# Shaping a minibinder for the Vagococcus arginine repressor

The target is the arginine repressor from Vagococcus, or possibly one domain of it. The site consists largely of strands and loops, with a contribution from a helix.

Target sequence: MKKTNRQALIKQLILQHDIETQDELIELLEDQGVKATQATVSRDIRELSVVKTRAKNGNVKYTIFTQSAVSDEEKLKESVRDSVIKIQQVQFVNVVHTTLGTANVVAAVIDELNYPEIAGTLAGADTIVIFSPDEQAAKKMNQLIADSIV

The starting design is a helical minibinder of 67 residues: SARLSFERLMAIIRRLKDRASPAQLESVAEIGLRVVRAAAERYGEPEEEFQEFVRQVREQLAEIEAQ

The predicted pose of the binder on its target:
Amino acid sequence: MKKTNRQALIKQLILQHDIETQDELIELLEDQGVKATQATVSRDIRELSVVKTRAKNGNVKYTIFTQSAVSDEEKLKESVRDSVIKIQQVQFVNVVHTTLGTANVVAAVIDELNYPEIAGTLAGADTIVIFSPDEQAAKKMNQLIADSIV
Amino acid sequence: SARLSFERLMAIIRRLKDRASPAQLESVAEIGLRVVRAAAERYGEPEEEFQEFVRQVREQLAEIEAQ
């Protein structure tokens, strides 16, 4: 089986199952008609950026780590830390107060991250208005941004 | 510029039209137009242009309610 096809199957199995060990992954591959050695699977795991994380039930499982998601979270934390003074929720809206002249930069970072909890932003010189579709979405965004304020 | 803020407000209203109540859309428009006005004042833009933005936002809201 081609490496690309094997790796696609590994991704699919990790998404469909709570897999805790390489032996479990090898067994699931064999169930699909794919024979792979531990050495082969270990290289595939490394190449796919698969890591172990803690699931909600407390067990450790394989997940796929995406570099883009980590970079995006770090971009938000850094932008907030550098420029955001405070955030206040008003119903389905968050009002963000920034240092003078930085509101547009912070708003652009927020827009780039494409949060489903955000319909859009408007920025003045030192203030951002974040529109969410409902109060629960706004509360989630308030907590996320507030946690990044220094 | 005030036009950029206005265009963003129009896009926000459009993204919310199926997810927000008519009262919420009016609140979005009111809050958003305050930001647009502040931008127009900051850049010294004519009041007539701002009033045209207000008219277009109100027309968009009316069109959404007619659907």

All structures and outcomes here are computed, and none has been checked by experiment. Every replacement is made in the binder, starting from the running best.

## 1. L9I

Leu9, in the binder's first helix, rests against the target's Leu122. Is L9I expected to keep, gain or lose binding?

It is likely to lose binding, and the variant has no reliable placement on the target. Isoleucine is equally hydrophobic but branches nearer the backbone, which may suit this spot less well.

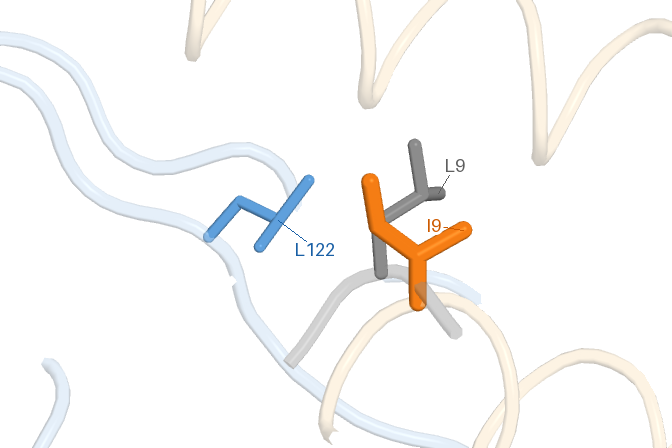
L9I beside the target's Leu122, overlaid on the earlier design's pose, with the old side chain gray, the new one orange and target residues blue. The close-ups each come from a single predicted structure, whose polar contacts are dashed; the discussion ignores those that don't recur across predictions.

## 2. S27T + F53Q

Ser27, in the binder's second helix, touches the target's Phe92, while Phe53 in the third has no lasting target contact. Is S27T + F53Q expected to increase affinity?

Yes, an increase is expected, and both replacements carry forward. Thr27 still meets Phe92, and Gln53 stays clear. Threonine's extra methyl group may suit the aromatic ring, though this round cannot separate the two effects.

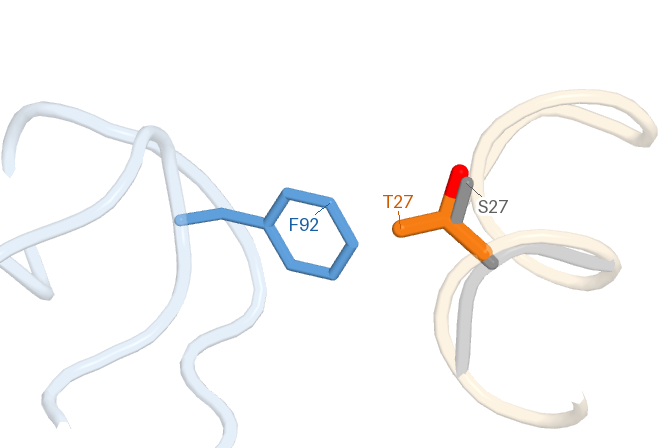
S27T beside the target's Phe92.

## 3. T27S

The binder's Thr27 lies against the target's Phe92. Is the T27S variant predicted to bind worse than the running best?

Yes, much worse, and its placement becomes uncertain. The methyl group appears to matter when Gln53 is present, although the starting design accommodated serine alongside Phe53.

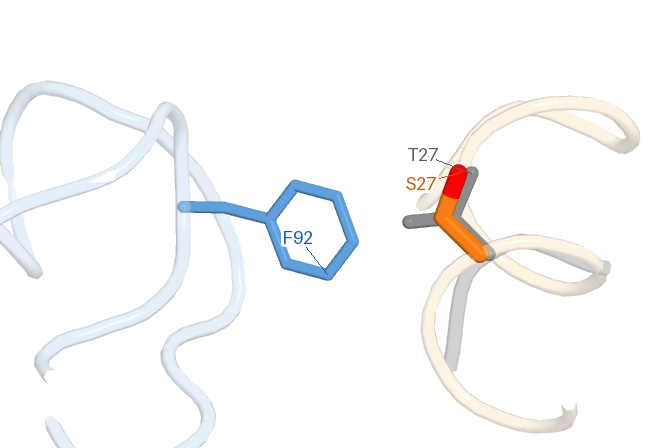
T27S beside the target's Phe92.

## 4. I12L + R19W

In the binder's first helix, Ile12 contacts the target's Gly120, Leu122 and Phe131, and Arg19 contacts its Pro133. Does I12L + R19W make the modelled binder stickier?

No, it is predicted to be far less sticky, with no dependable binding position. Leucine may fit the hydrophobic patch poorly, or tryptophan may be too bulky. Either could be responsible.

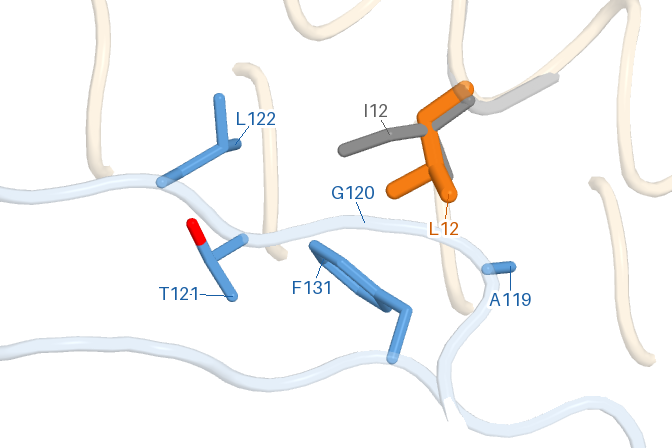
I12L overlaid on the earlier design's pose, near the target's Gly120, Leu122 and Phe131.

## 5. I12F

The binder's Ile12 still sits against the target's Gly120, Leu122 and Phe131. Does I12F leave predicted binding better or worse?

Much worse, and again no convincing arrangement emerges. An aromatic ring probably needs more room than this patch offers, suggesting that shape matters as well as hydrophobicity.

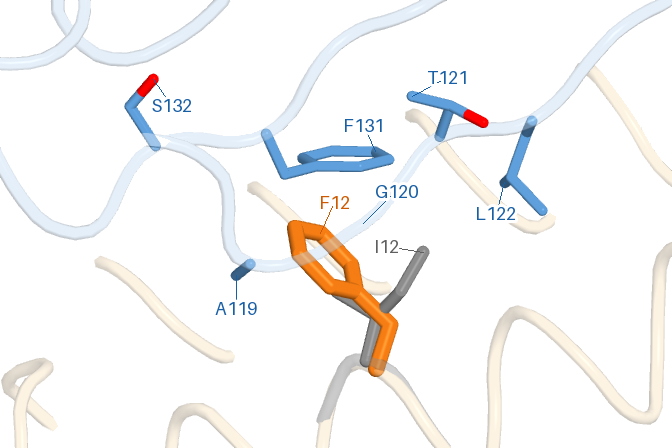
I12F overlaid on the earlier design's pose, near the target's Gly120, Leu122 and Phe131.

## 6. S5Q + A39E

Ser5, early in the binder's first helix, grazes the target's Leu122 and Ala123. Ala39 in the second helix makes no consistent contact. Is S5Q + A39E likely to keep, gain or lose binding?

It is likely to gain binding, and the pair joins the running best. Gln5 lies against the target's Ala123 and hydrogen-bonds to its backbone, Glu39 reaches its Gly124, and the binder's Ile12 picks up its Thr121. Longer side chains plausibly bridge gaps here, but neither replacement can be credited alone.

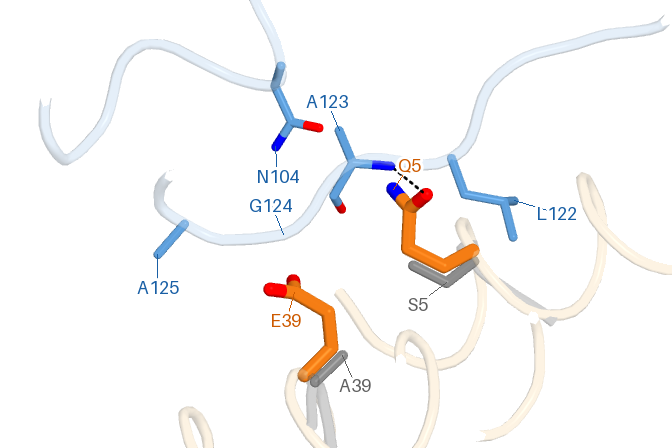
S5Q + A39E near the target's Leu122, Ala123, Gly124 and Ala125.

## 7. R8I + R15V

In the binder's first helix, Arg8 forms a salt bridge with the target's Asp111 and hydrogen-bonds to its Thr121, including the backbone. Arg15 hydrogen-bonds to the backbone of the target's Ala119. Is R8I + R15V expected to raise affinity?

No, a large decrease is expected, and the binder cannot be placed with confidence. Neither new side chain can form salt bridges or hydrogen bonds, which probably explains the loss.

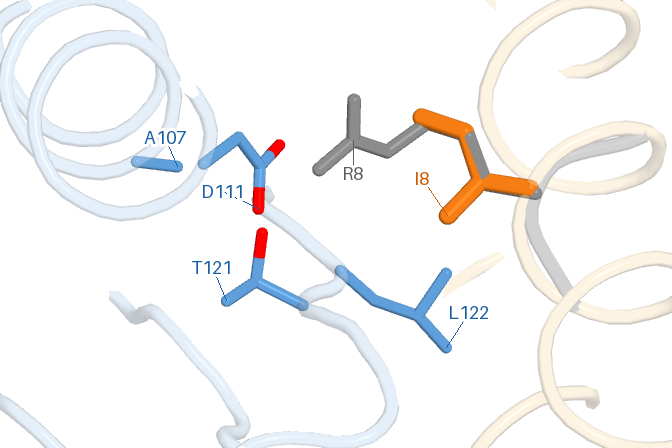
R8I overlaid on the earlier design's pose, near the target's Asp111, Thr121 and Leu122.

## 8. R8I

The binder's Arg8 engages the target's Asp111 and Thr121. Is R8I alone predicted to bind worse than the running best?

Yes, far worse. Ile8 touches the target's Leu122, but arginine's polar links are gone, and the binder's Gln5 and Ile12 lose some packing. This replacement suffices for a large loss, so hydrophobic contact seems a poor substitute here.

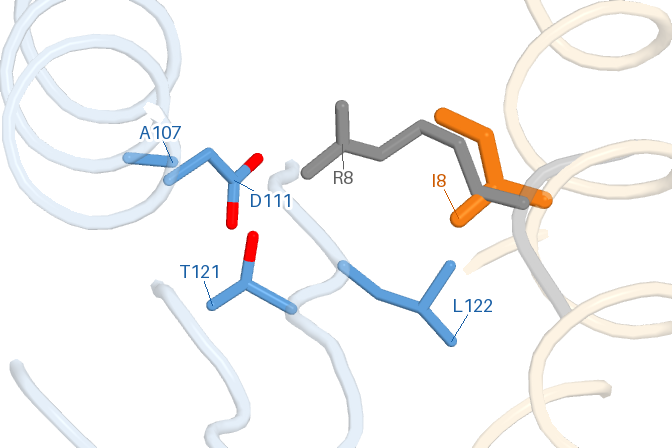
R8I near the target's Asp111, Thr121 and Leu122.

## 9. V35N + R42Q

Along the binder's second helix, Val35 meets the target's Leu122 and Arg42 meets its Ala125. Is V35N + R42Q predicted to make the binder stickier?

No, much less sticky. Asn35 still touches Leu122, but Gln42 has no lasting contact, and the binder's Gln5, Leu9 and Ile12 all lose packing. A polar amide beside leucine and a shorter reach at position 42 could each contribute.

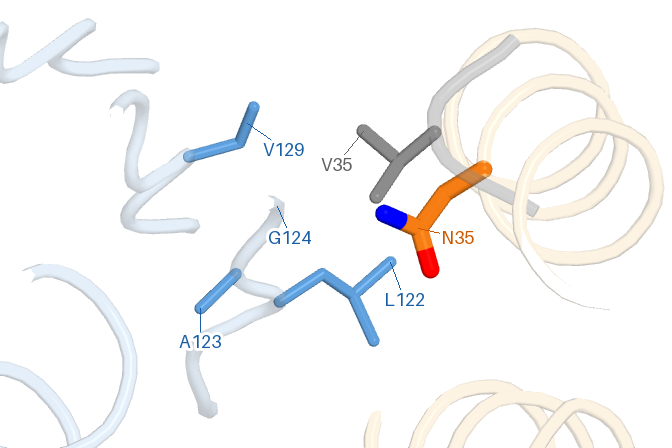
V35N near the target's Leu122, Ala123, Gly124 and Val129.

## 10. L9I

The binder's Leu9 still contacts the target's Leu122. With the accumulated replacements in place, does L9I leave predicted binding better or worse?

Worse. Ile9 keeps the contact, but the binder's Arg8 now touches Leu122 and loses its hydrogen bonds to the target's Thr121, while Gln5 packs less well. Branching near the backbone may unsettle these neighbours, and leucine is preferred in both backgrounds.

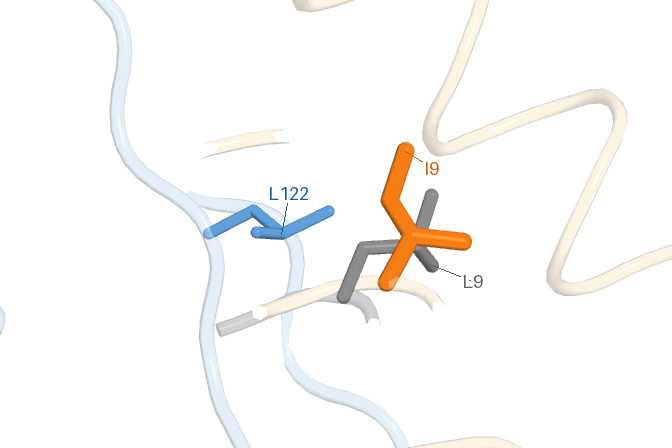
L9I beside the target's Leu122.

## 11. A20L

Ala20, in the loop after the binder's first helix, has no regular contact with the target. Is A20L expected to keep, gain or lose binding?

A gain is expected, and Leu20 carries forward. It reaches the target's Phe92, which the binder's Thr27 no longer touches, and the binder's Arg19 gains a salt bridge with the target's Asp134. Leucine probably covers the ring while helping to position the neighbouring arginine.

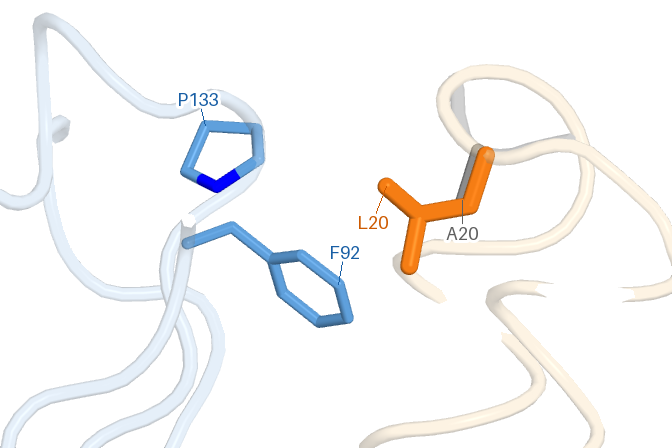
A20L near the target's Phe92 and Pro133.

## 12. V28M

Val28, in the binder's second helix, contacts the target's Phe92 and Phe131. Is V28M expected to increase affinity?

No, little change is expected, so Val28 stays. Methionine touches the same rings. Its flexible, nonpolar chain seems to fit without adding anything useful.

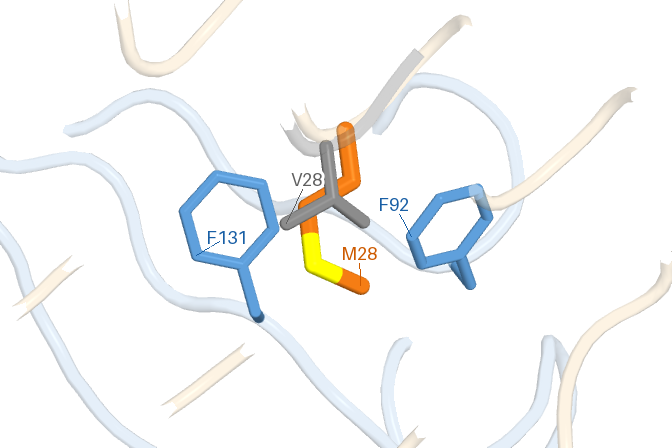
V28M near the target's Phe92 and Phe131.

## 13. Q5L + G32T

The binder's Gln5 touches the target's Ala123 and hydrogen-bonds to its backbone. Gly32, in the binder's second helix, only brushes the target's Leu122 and Phe131. Is Q5L + G32T predicted to bind worse than the running best?

Yes, by a wide margin. Leu5 contacts the target's Leu122, Ala123 and Gly124, Thr32 meets its Leu122, and the binder's Thr27 and Ile31 gain packing. However, the hydrogen bond from position 5 disappears, along with Arg8's salt bridge and hydrogen bonds. Either replacement might shift the binder, trading polar links for less valuable packing.

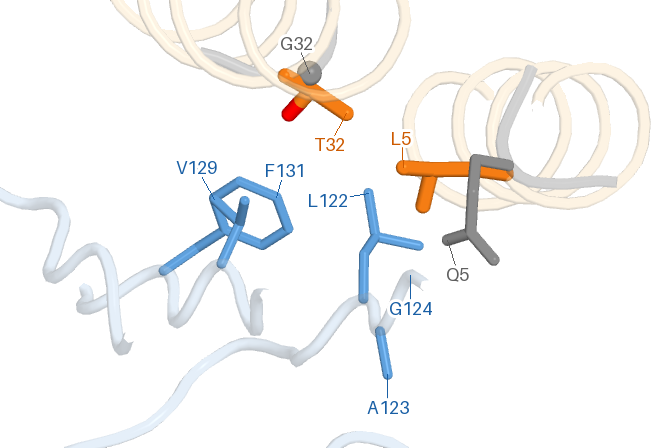
Q5L + G32T near the target's Leu122, Ala123, Gly124 and Phe131, with the old binder overlaid on the new pose.

## 14. R8I + L20Y

The binder's Arg8 links to the target's Asp111 and Thr121, and its Leu20 rests against the target's Phe92. Does R8I + L20Y make the modelled binder stickier?

No, it is predicted to be far less sticky. Tyr20 touches the target's Phe92, Ser132 and Pro133 and hydrogen-bonds to the Ser132 backbone. The binder's second helix also gains contacts, but Ile8 meets only the target's Leu122, and the binder's Leu9, Ile12 and Leu16 lose packing. R8I alone gives a large predicted loss, so tyrosine's own merit remains unknown.

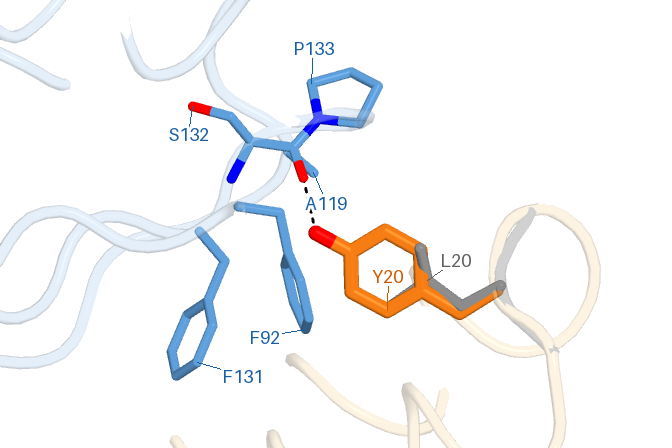
L20Y near the target's Phe92, Ser132 and Pro133, with the old binder overlaid on the new pose.

## 15. V35L

The binder's Val35 sits against the target's Leu122. Does V35L leave predicted binding better or worse?

Neither; binding looks about equal, and Val35 remains. Leucine keeps that contact and also reaches the target's Ala123. There appears to be room for a larger hydrophobic side chain, but little reward.

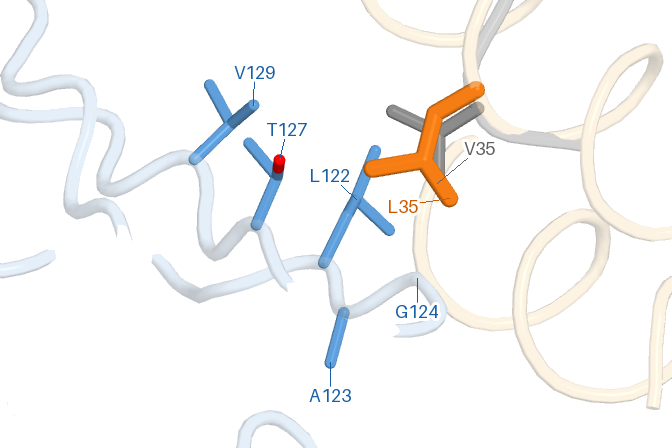
V35L near the target's Leu122 and Ala123.

## 16. L16A + V28I

Leu16, in the binder's first helix, contacts the target's Ala119 and Pro133, while Val28 meets its Phe92 and Phe131. Is L16A + V28I likely to keep, gain or lose binding?

It is likely to lose a great deal. Ile28 keeps both aromatic contacts, but Ala16 falls short of the target. The binder's Leu20 moves from Phe92 to Pro133, Thr27 returns to Phe92, and Arg19 loses its salt bridge. A gap left by Leu16 is a plausible cause, though a contribution from Ile28 cannot be excluded.

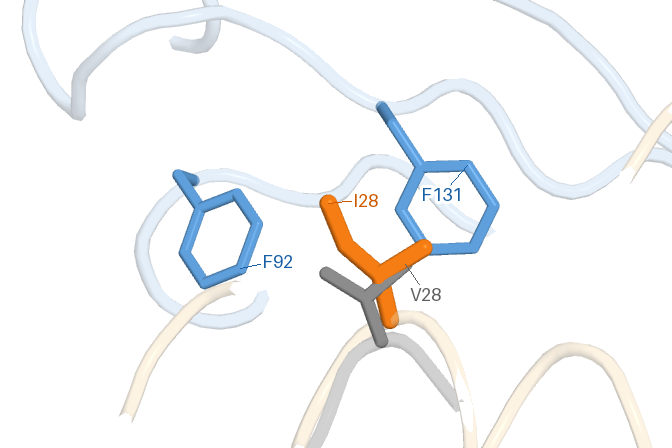
V28I near the target's Phe92 and Phe131.

## What this target wants

The best design comes from round 11 and carries S5Q + A20L + S27T + A39E + F53Q. It has a confidently modelled interface and is predicted to bind far better than the starting design.

Final sequence: SARLQFERLMAIIRRLKDRLSPAQLETVAEIGLRVVRAEAERYGEPEEEFQEQVRQVREQLAEIEAQ

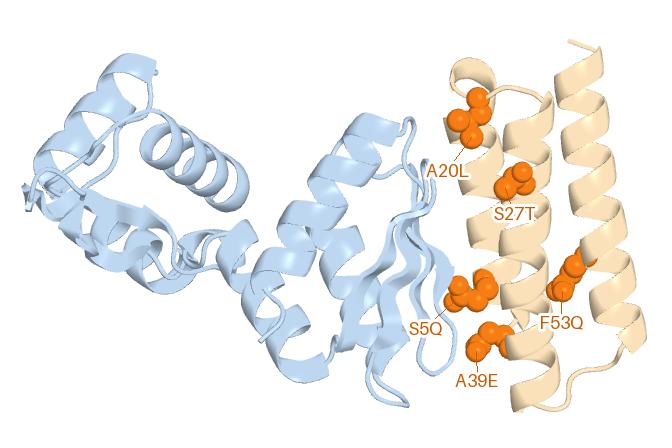
The final complex, with the target pale blue, the binder pale orange and the side chains that differ from the start shown as orange spheres.

The predictions favor a well-fitted hydrophobic face. The binder's Leu9, Ile12 and Val35 gather around the target's Leu122, its Leu20, Val28 and Ile31 meet the target's Phe92 or Phe131, and its Leu16 covers the target's Ala119 and Pro133. Position 28 tolerates methionine and position 35 leucine, with no clear benefit. Threonine is favored over serine at position 27, although it makes no steady contact in the final model.

Around that face, they favor long polar side chains. Arg8, linked to the target's Asp111 and Thr121, has the clearest support. The binder's Gln5 and Arg15 hydrogen-bond to the target's backbone, its Arg19 pairs with the target's Asp134, and its Glu39 and Arg42 reach the target's Gly124 and Ala125, though none of these is tested alone.

The predictions argue against isoleucine at binder positions 8 and 9 and phenylalanine at 12. On evidence from paired replacements only, they also discourage shrinking Leu16, making position 35 polar or enlarging Gly32. Throughout, extra packing fails to make up for losing Arg8's polar links.